A mostly helical site that mixes small aliphatic side chains with charged and polar ones poses a double problem: a binder must cover the greasy parts without stranding a charge or a hydrogen-bonding group. Here the site belongs to a stress-response A/B barrel domain-containing protein from Morchella, and the binder is a nanobody. All the complexes are models, and the binding outcomes are predicted from them rather than measured.

The target sequence is: MTITHIVMLKYPEGTSEATIKQTLDDAIALKSTCLHPKTGKPYMLSVKAGRDNSPEGIQNGFTHLFVMEFENAEDRDYYVAKDPVHQVYVKMLGALPIGAVMVMDFEGGCY

The starting nanobody is: DVQLVESGGGLVQPGGSLRLSCAASESILKDRLMAWYRQGPGEQRELVAVIFNDRATGYADSVKGRFTISRDNAKNMVYLLMSNLRPEDTAVYYCNRLPREPWGQGTQVTVSS

In silico complex, binder last:
């Protein structure tokens, strides 16, 4: 069963738009730069990223997000804990003045 | 395209150290990610270390704590300092941009008593 990995970001007002764009572009690039340790090939099924545009008004201050899909929990676990490119991305993200980060994962149909 | 030439490999005893060098034919300042890969006998090429700009680094678990990647943008160089080498580290080592082809010739590291 596929695993959906969701990262929501709360950028403070006044954060550079160019910096935010680069961060989201770098997240999208993870699809091609994160390589499976056994095959040497990309293992992330999809990455989407963007600015919130929900008209419902209940985003609780979160401004941007990216969503990733993995074939299974093993690949998601490798990404989160081991992948050297992910390590770099997390350090780059942590150097920015982000107000909050929320991470949630799910497997479809598991309640 | 940037030409990347690896050097500094050799034969070393277990527990030894080597410093690999990667010389770029032109400026690497625009290359946000530079990386070292390795390919052992009969294996797929694996990423062992990555550096973003000259600050953030990431490592494969098999080398974490033993290898250090660095870059000198003024000299167009990328380095891999390898310490406490093990027979499992025997491989051809390549430097490259993520994820870029073509590959250079690489530099052979052999860890054997």
């Amino acid at each position: 069963m596929t695993i959906t990995h969701i990262v929501m970001l709360k950028y403070p007002e006044g954060t550079s738009e160019a910096t935010i764009k680069q961060t989201l572009d770098d997240a999208i690039a993870l699809k091609s730069t994160c390589l499976h340790p056994k095959t040497g090939k990309p293992y992330m099924l999809s990455v989407k990223a963007g600015r919130d545009n929900s008209p419902e008004g209940i985003q609780n201050g979160f401004t941007h997000l990216f969503v990733m899909e993995f074939e299974n929990a093993e690949d998601r676990d490798y990404y989160v804990a081991k992948d050297p490119v992910h390590q770099v991305y997390v350090k780059m993200l942590g150097a920015l003045p982000i107000g909050a980060v929320m991470v949630m994962d799910f497997e479809g149909g598991c309640y | 395209d940037v030409q990347l030439v690896e050097s500094g490999g050799g034969l070393v005893q277990p527990g030894g150290s080597l410093r690999l060098s990667c010389a770029a034919s032109e400026s690497i300042l625009k290359d946000r990610l530079m990386a070292w890969y390795r390919q052992g006998p009969g294996e797929q090429r694996e990423l062992v270390a990555v550096i973003f700009n000259d600050r953030a680094t990431g490592y494969a678990d098999s080398v974490k704590g033993r290898f250090t990647i660095s870059r000198d943008n003024a000299k167009n160089m990328v380095y891999l300092l390898m310490s406490n080498l093990r027979p499992e580290d025997t491989a051809v080592y390549y430097c490259n941009r993520l994820p870029r082809e073509p590959w250079g010739q690489g530099t052979q590291v052999t860890v054997s008593s």

Numbering runs sequentially along each chain, without an antibody scheme. At the start, the binder's CDR2 lies along the target helix running from Lys82 to Ala95. CDR1 reaches the target's Gln22 and Asp26, CDR3 meets its Thr33, and framework residues rest against its Leu35, Thr39, Lys82 and Pro84.

With T57Y, in CDR2, predicted affinity falls. The binder's Thr57 makes a backbone hydrogen bond to the target's Lys91, whereas the variant cannot be placed with confidence. A larger side chain adds nothing to a backbone bond, and the ring may crowd the helix.

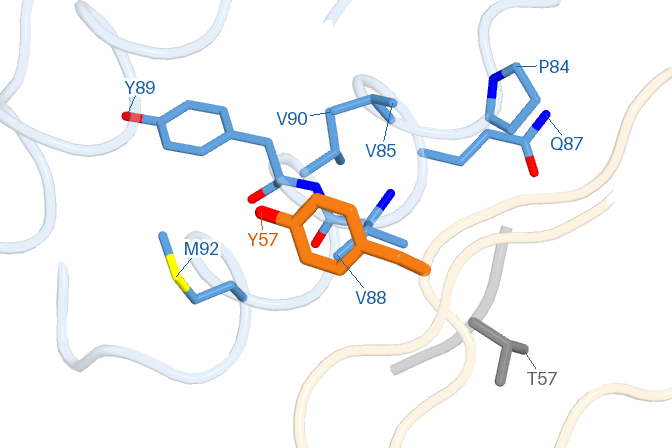
T57Y laid onto the earlier pose near the target's Gln87 and Val88, with the old side chain gray, the new one orange and target residues blue. In every panel, a dashed line is a polar contact in that particular model; a bond that most other predictions lack is treated as absent in the text.

Y59S leaves predicted affinity about level. Serine keeps the backbone hydrogen bond that this CDR2 tyrosine makes to the target's Gln87, so the ring seems dispensable. The binder's Phe52 also picks up a contact with the target's Asp26, but the starting design stays the best so far.

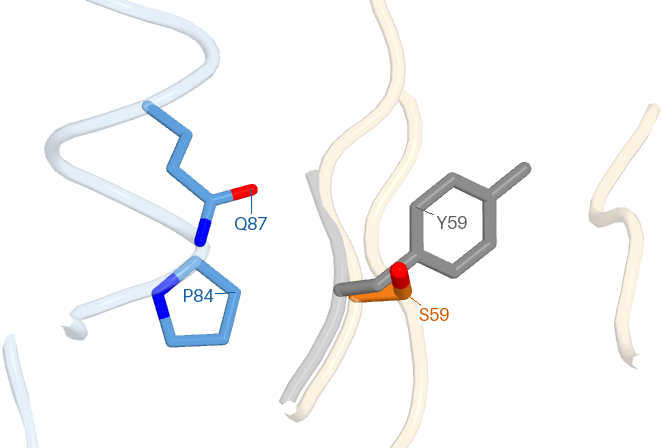
Y59S beside the target's Pro84 and Gln87.

The predicted effect of R32N+G58R is negative. The binder's Arg32 packs against the target's Gln22 and forms a salt bridge with Asp26, while its Gly58 grazes the target's Pro84, Gln87 and Val88. The variant has no reliable pose, and either the lost charge or the added bulk could be responsible.

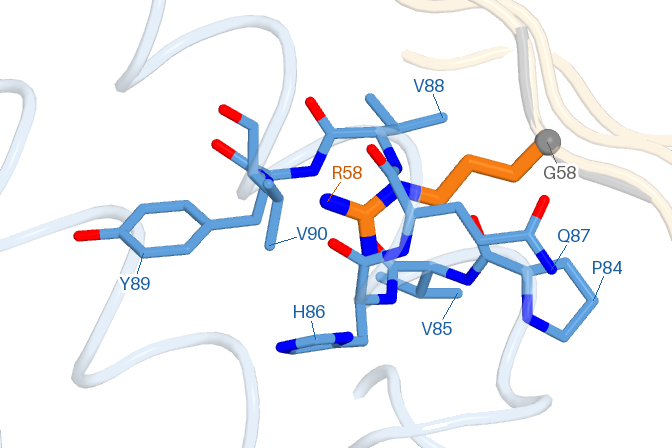
G58R laid onto the earlier pose, by the target's Pro84, Gln87 and Val88.

Predicted affinity also falls with L33G, in CDR1. Leucine only brushes the target's Val88, yet with glycine the complex becomes uncertain. The side chain may fill space or steady the loop in a way its sparse contacts do not reveal.

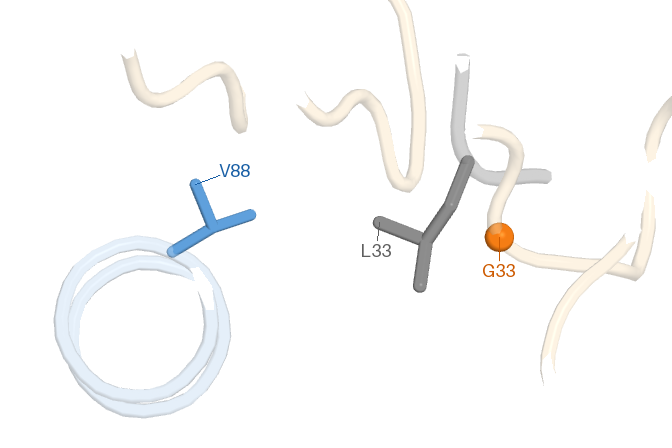
L33G next to the target's Val88.

F52I has a negative predicted effect. The CDR2 phenylalanine lies against the target's Val88 and Met92, and isoleucine yields no dependable model. Being hydrophobic is evidently not enough here, and the branched shape may fit poorly.

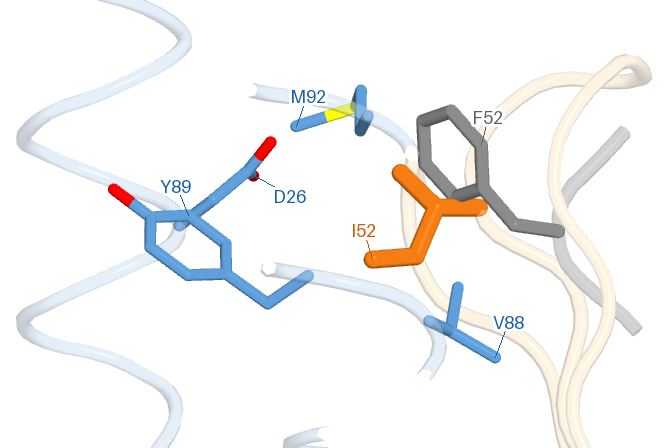
F52I among the target's Asp26, Val88, Tyr89 and Met92.

For R32F+F52D, predicted affinity goes down. The pair removes both the salt bridge to the target's Asp26 and the ring covering its Val88 and Met92, and no convincing pose remains. A new carboxylate near Asp26 could be repulsive, though the two changes cannot be separated.

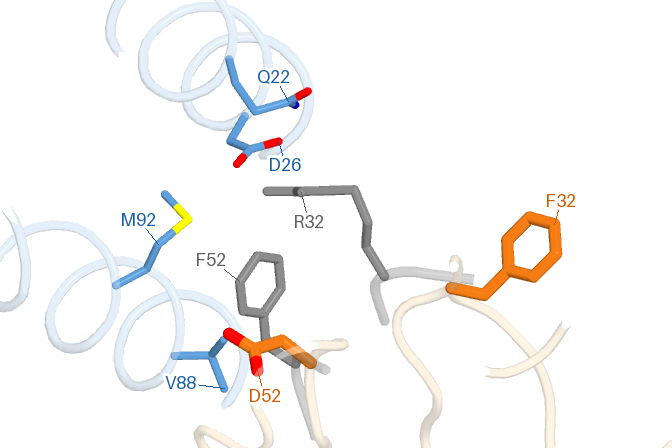
R32F+F52D laid onto the earlier pose, with the target's Gln22, Asp26, Val88 and Met92.

V50L lowers predicted affinity. This CDR2 valine sits against the target's Pro84 and Val85, and the leucine variant fails to settle into a clear pose. An extra carbon and a different branch point are probably too much for a snug contact.

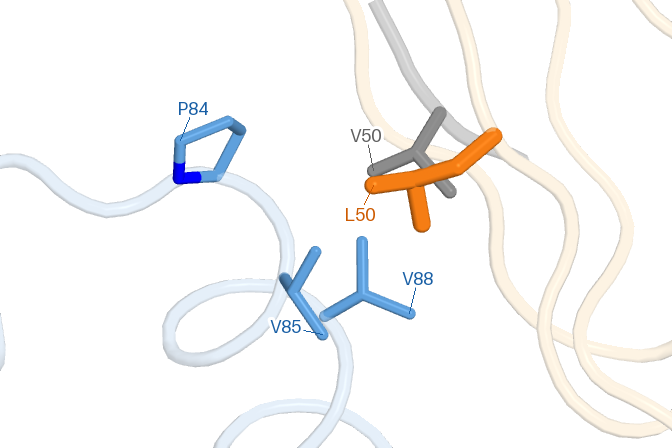
V50L facing the target's Pro84, Val85 and Val88.

The predicted effect of F52W+L98S is roughly neutral. Tryptophan keeps the target's Val88 and Met92 and extends to its Asp26, Leu30 and Tyr89, while serine in CDR3 gives up leucine's contact with the target's Thr33. The binder's Ala56 and Pro99 newly meet the target's Met92 and Leu35, respectively. Gains and losses may cancel, and neither change is kept.

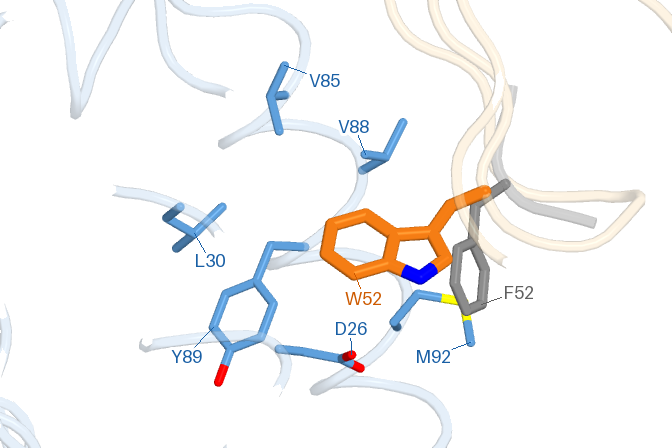
F52W with the target's Asp26, Leu30, Val88, Tyr89 and Met92.

With R32I+Y59S, predicted affinity drops, and the binding mode becomes uncertain. Since Y59S alone is tolerated, suspicion falls on the isoleucine, which cannot replace arginine's salt bridge to the target's Asp26.

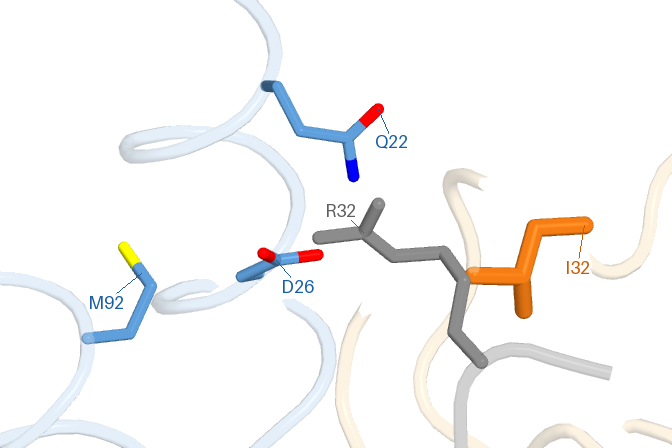
R32I near the target's Gln22, Asp26 and Met92.

A56F, in CDR2, raises predicted affinity. Alanine touches only the target's Lys91, whereas phenylalanine spreads across its Val88, Lys91, Met92 and Ala95. These side chains, including the aliphatic stem of the lysine, offer a nonpolar face that plausibly suits a flat ring. The binder's Phe52 also gains contact with the target's Asp26. This variant becomes the best design so far.

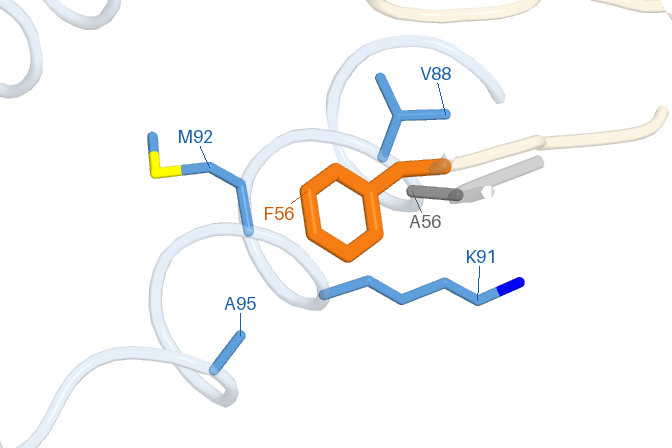
A56F against the target's Val88, Lys91, Met92 and Ala95.

The predicted effect of F56A+Y59Q is strongly negative. It strips the new ring from the target's Val88, Lys91, Met92 and Ala95 and replaces the residue whose backbone bonds to Gln87, leaving no trustworthy pose. Losing the ring presumably contributes, but the glutamine's share is unknown.

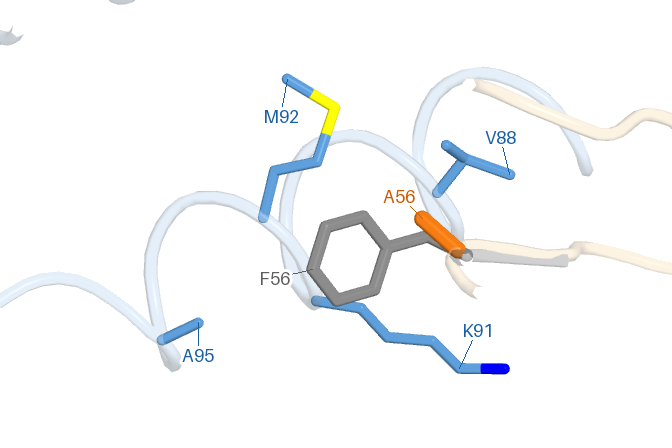
F56A opposite the target's Val88, Lys91, Met92 and Ala95.

Predicted affinity falls sharply with L33N. Leucine now lightly contacts the target's Thr33, Val85 and Val88, while asparagine holds no lasting contact, and the binder's Phe56 loses Val88 as well. A short polar side chain seems ill suited to this largely nonpolar patch.

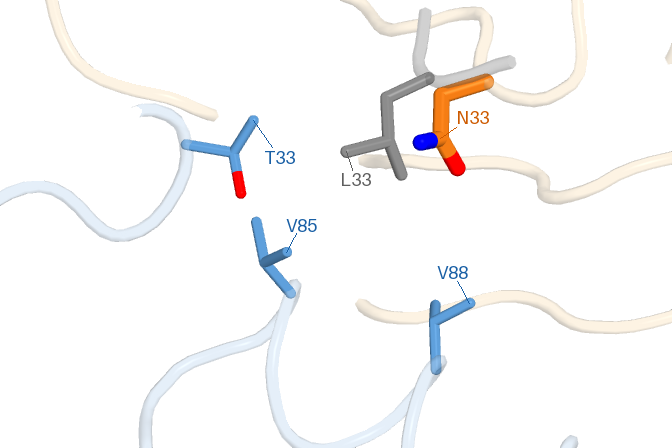
L33N by the target's Thr33, Val85 and Val88.

G58S brings a steep fall in predicted affinity. Glycine skims the target's Pro84, Gln87 and Val88, and even serine leaves the pose unresolved. There may be no room for a side chain, or CDR2 may need a backbone conformation that favors glycine.

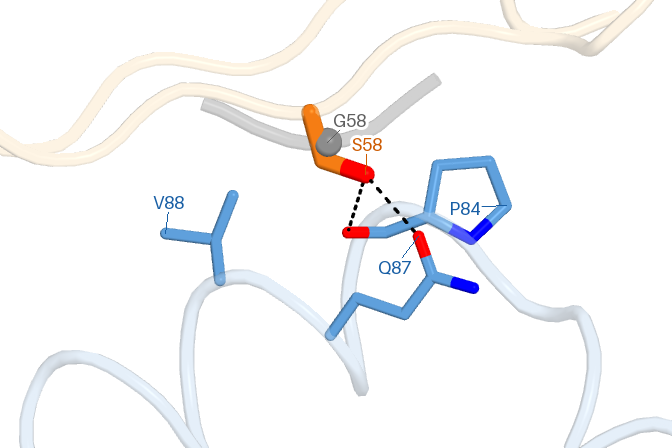
G58S alongside the target's Pro84, Gln87 and Val88.

With L33Y, predicted affinity rises. In place of leucine's glancing contacts, tyrosine packs against the target's Asp26 and Val88 and hydrogen-bonds to Asp26. Its reach may supply what glycine and asparagine lack. The binder's Leu98 gains the target's Val85, while its Tyr37, Phe52 and Phe56 lose the target's Leu35, Asp26 and Val88, respectively. The best design so far now carries L33Y+A56F.

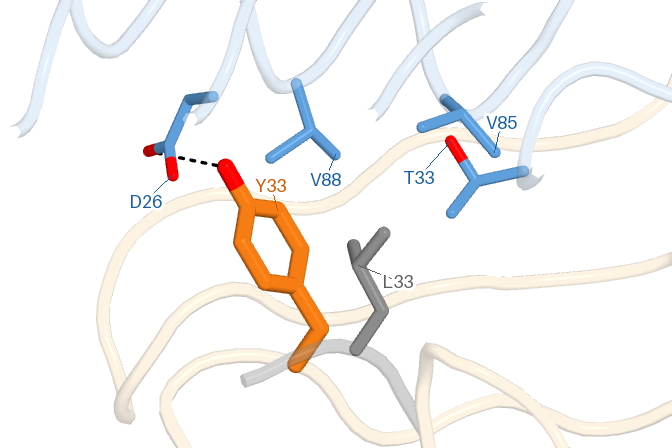
L33Y among the target's Asp26, Thr33, Val85 and Val88.

F56Y+G58L has a large negative predicted effect. It adds a hydroxyl to the ring lying on the target's Lys91, Met92 and Ala95, and puts leucine where glycine approaches Pro84, Gln87 and Val88. No credible pose emerges. Given G58S, the leucine is the likelier cause, so tyrosine at 56 remains an open question.

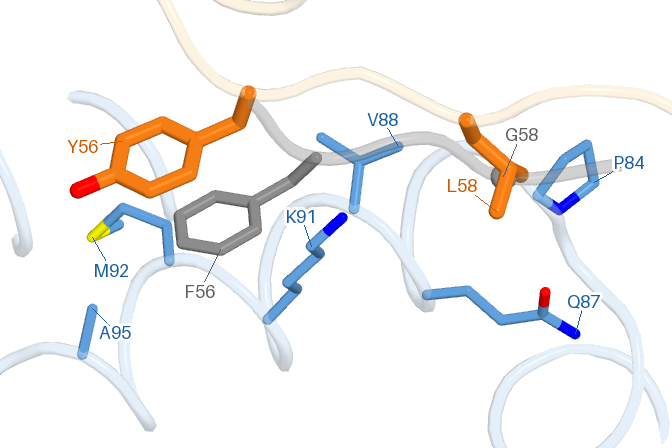
F56Y+G58L along the target helix from Pro84 to Ala95.

The predicted effect of F52N+T57A is positive. Asparagine retains the target's Val88 but lets go of Met92, and alanine preserves the backbone hydrogen bond to Lys91. The binder's Tyr33 shifts from the target's Asp26 and Val88 onto its Thr33 and Val85, giving up its hydrogen bond. Smaller CDR2 side chains may let the interface reseat now that rings occupy 33 and 56, but the contacts do not clearly explain the gain, and neither change can be credited alone. Both are carried forward.

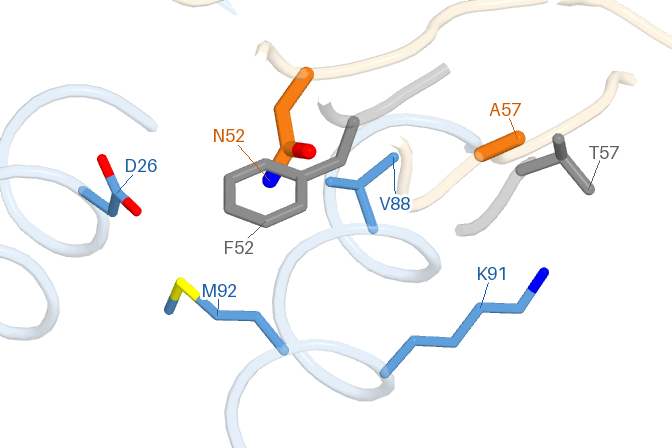
F52N+T57A with the target's Asp26, Val88, Lys91 and Met92.

L98R, in CDR3, makes predicted affinity fall. Leucine leans on the target's Thr33, whereas arginine finds no stable partner, although the binder's Pro99 gains the target's Leu35. Serine also loses the Thr33 contact, with no net cost in the company of F52W, so the penalty here may partly reflect an unpaired charge. Leucine stays.

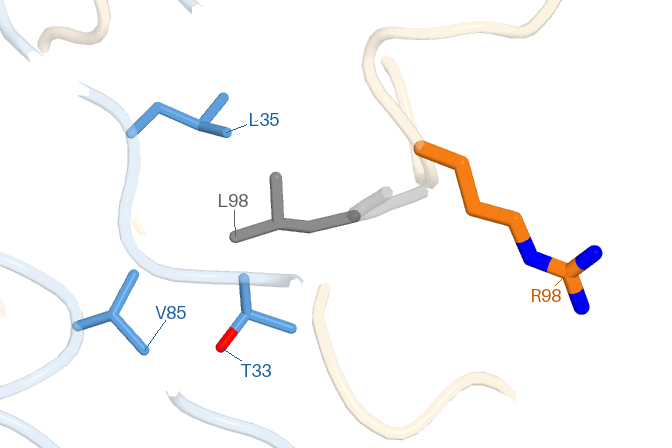
L98R near the target's Thr33, Leu35 and Val85.

The best design overall carries L33Y+F52N+A56F+T57A. Its predicted affinity is far above that of the start, and its interface is modeled with confidence.

Its sequence is: DVQLVESGGGLVQPGGSLRLSCAASESILKDRYMAWYRQGPGEQRELVAVINNDRFAGYADSVKGRFTISRDNAKNMVYLLMSNLRPEDTAVYYCNRLPREPWGQGTQVTVSS

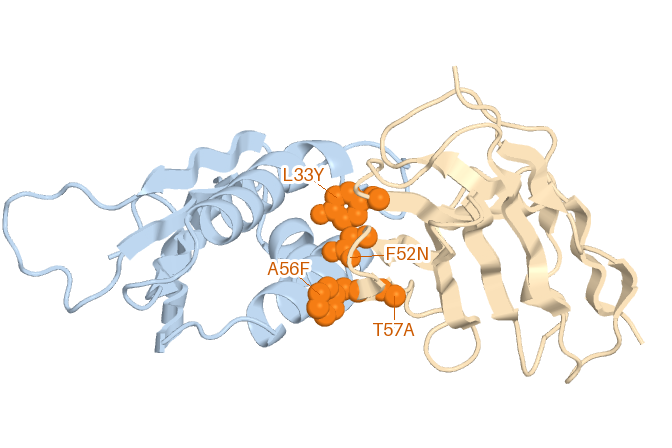
The whole final complex, with the target pale blue, the binder pale orange and side chains that differ from the start as orange spheres.

For this target, the predictions favor nonpolar coverage of the helices, with charge pairs at the edges. On the binder, that means phenylalanine at 56 over the target's Lys91, Met92 and Ala95, and tyrosine at 33 against its Thr33 and Val85. The binder's Val50 and Leu47 cover the target's Pro84, and Leu98 meets its Thr33. The salt bridges run from the binder's Arg32 to the target's Asp26 and from its Asp61 to the target's Lys82, though Arg32 is only ever changed in pairs and Asp61 is untested.

Binder positions 57 and 59 bond to the target's Lys91 and Gln87 through the backbone, and small side chains can serve at both. Position 52 appears to depend on context: isoleucine fares poorly in the starting design, yet asparagine suits it alongside Tyr33, Phe56 and Ala57. The predictions argue against any side chain at 58, extra bulk at 50 or 57, glycine or asparagine at 33, and arginine at 98.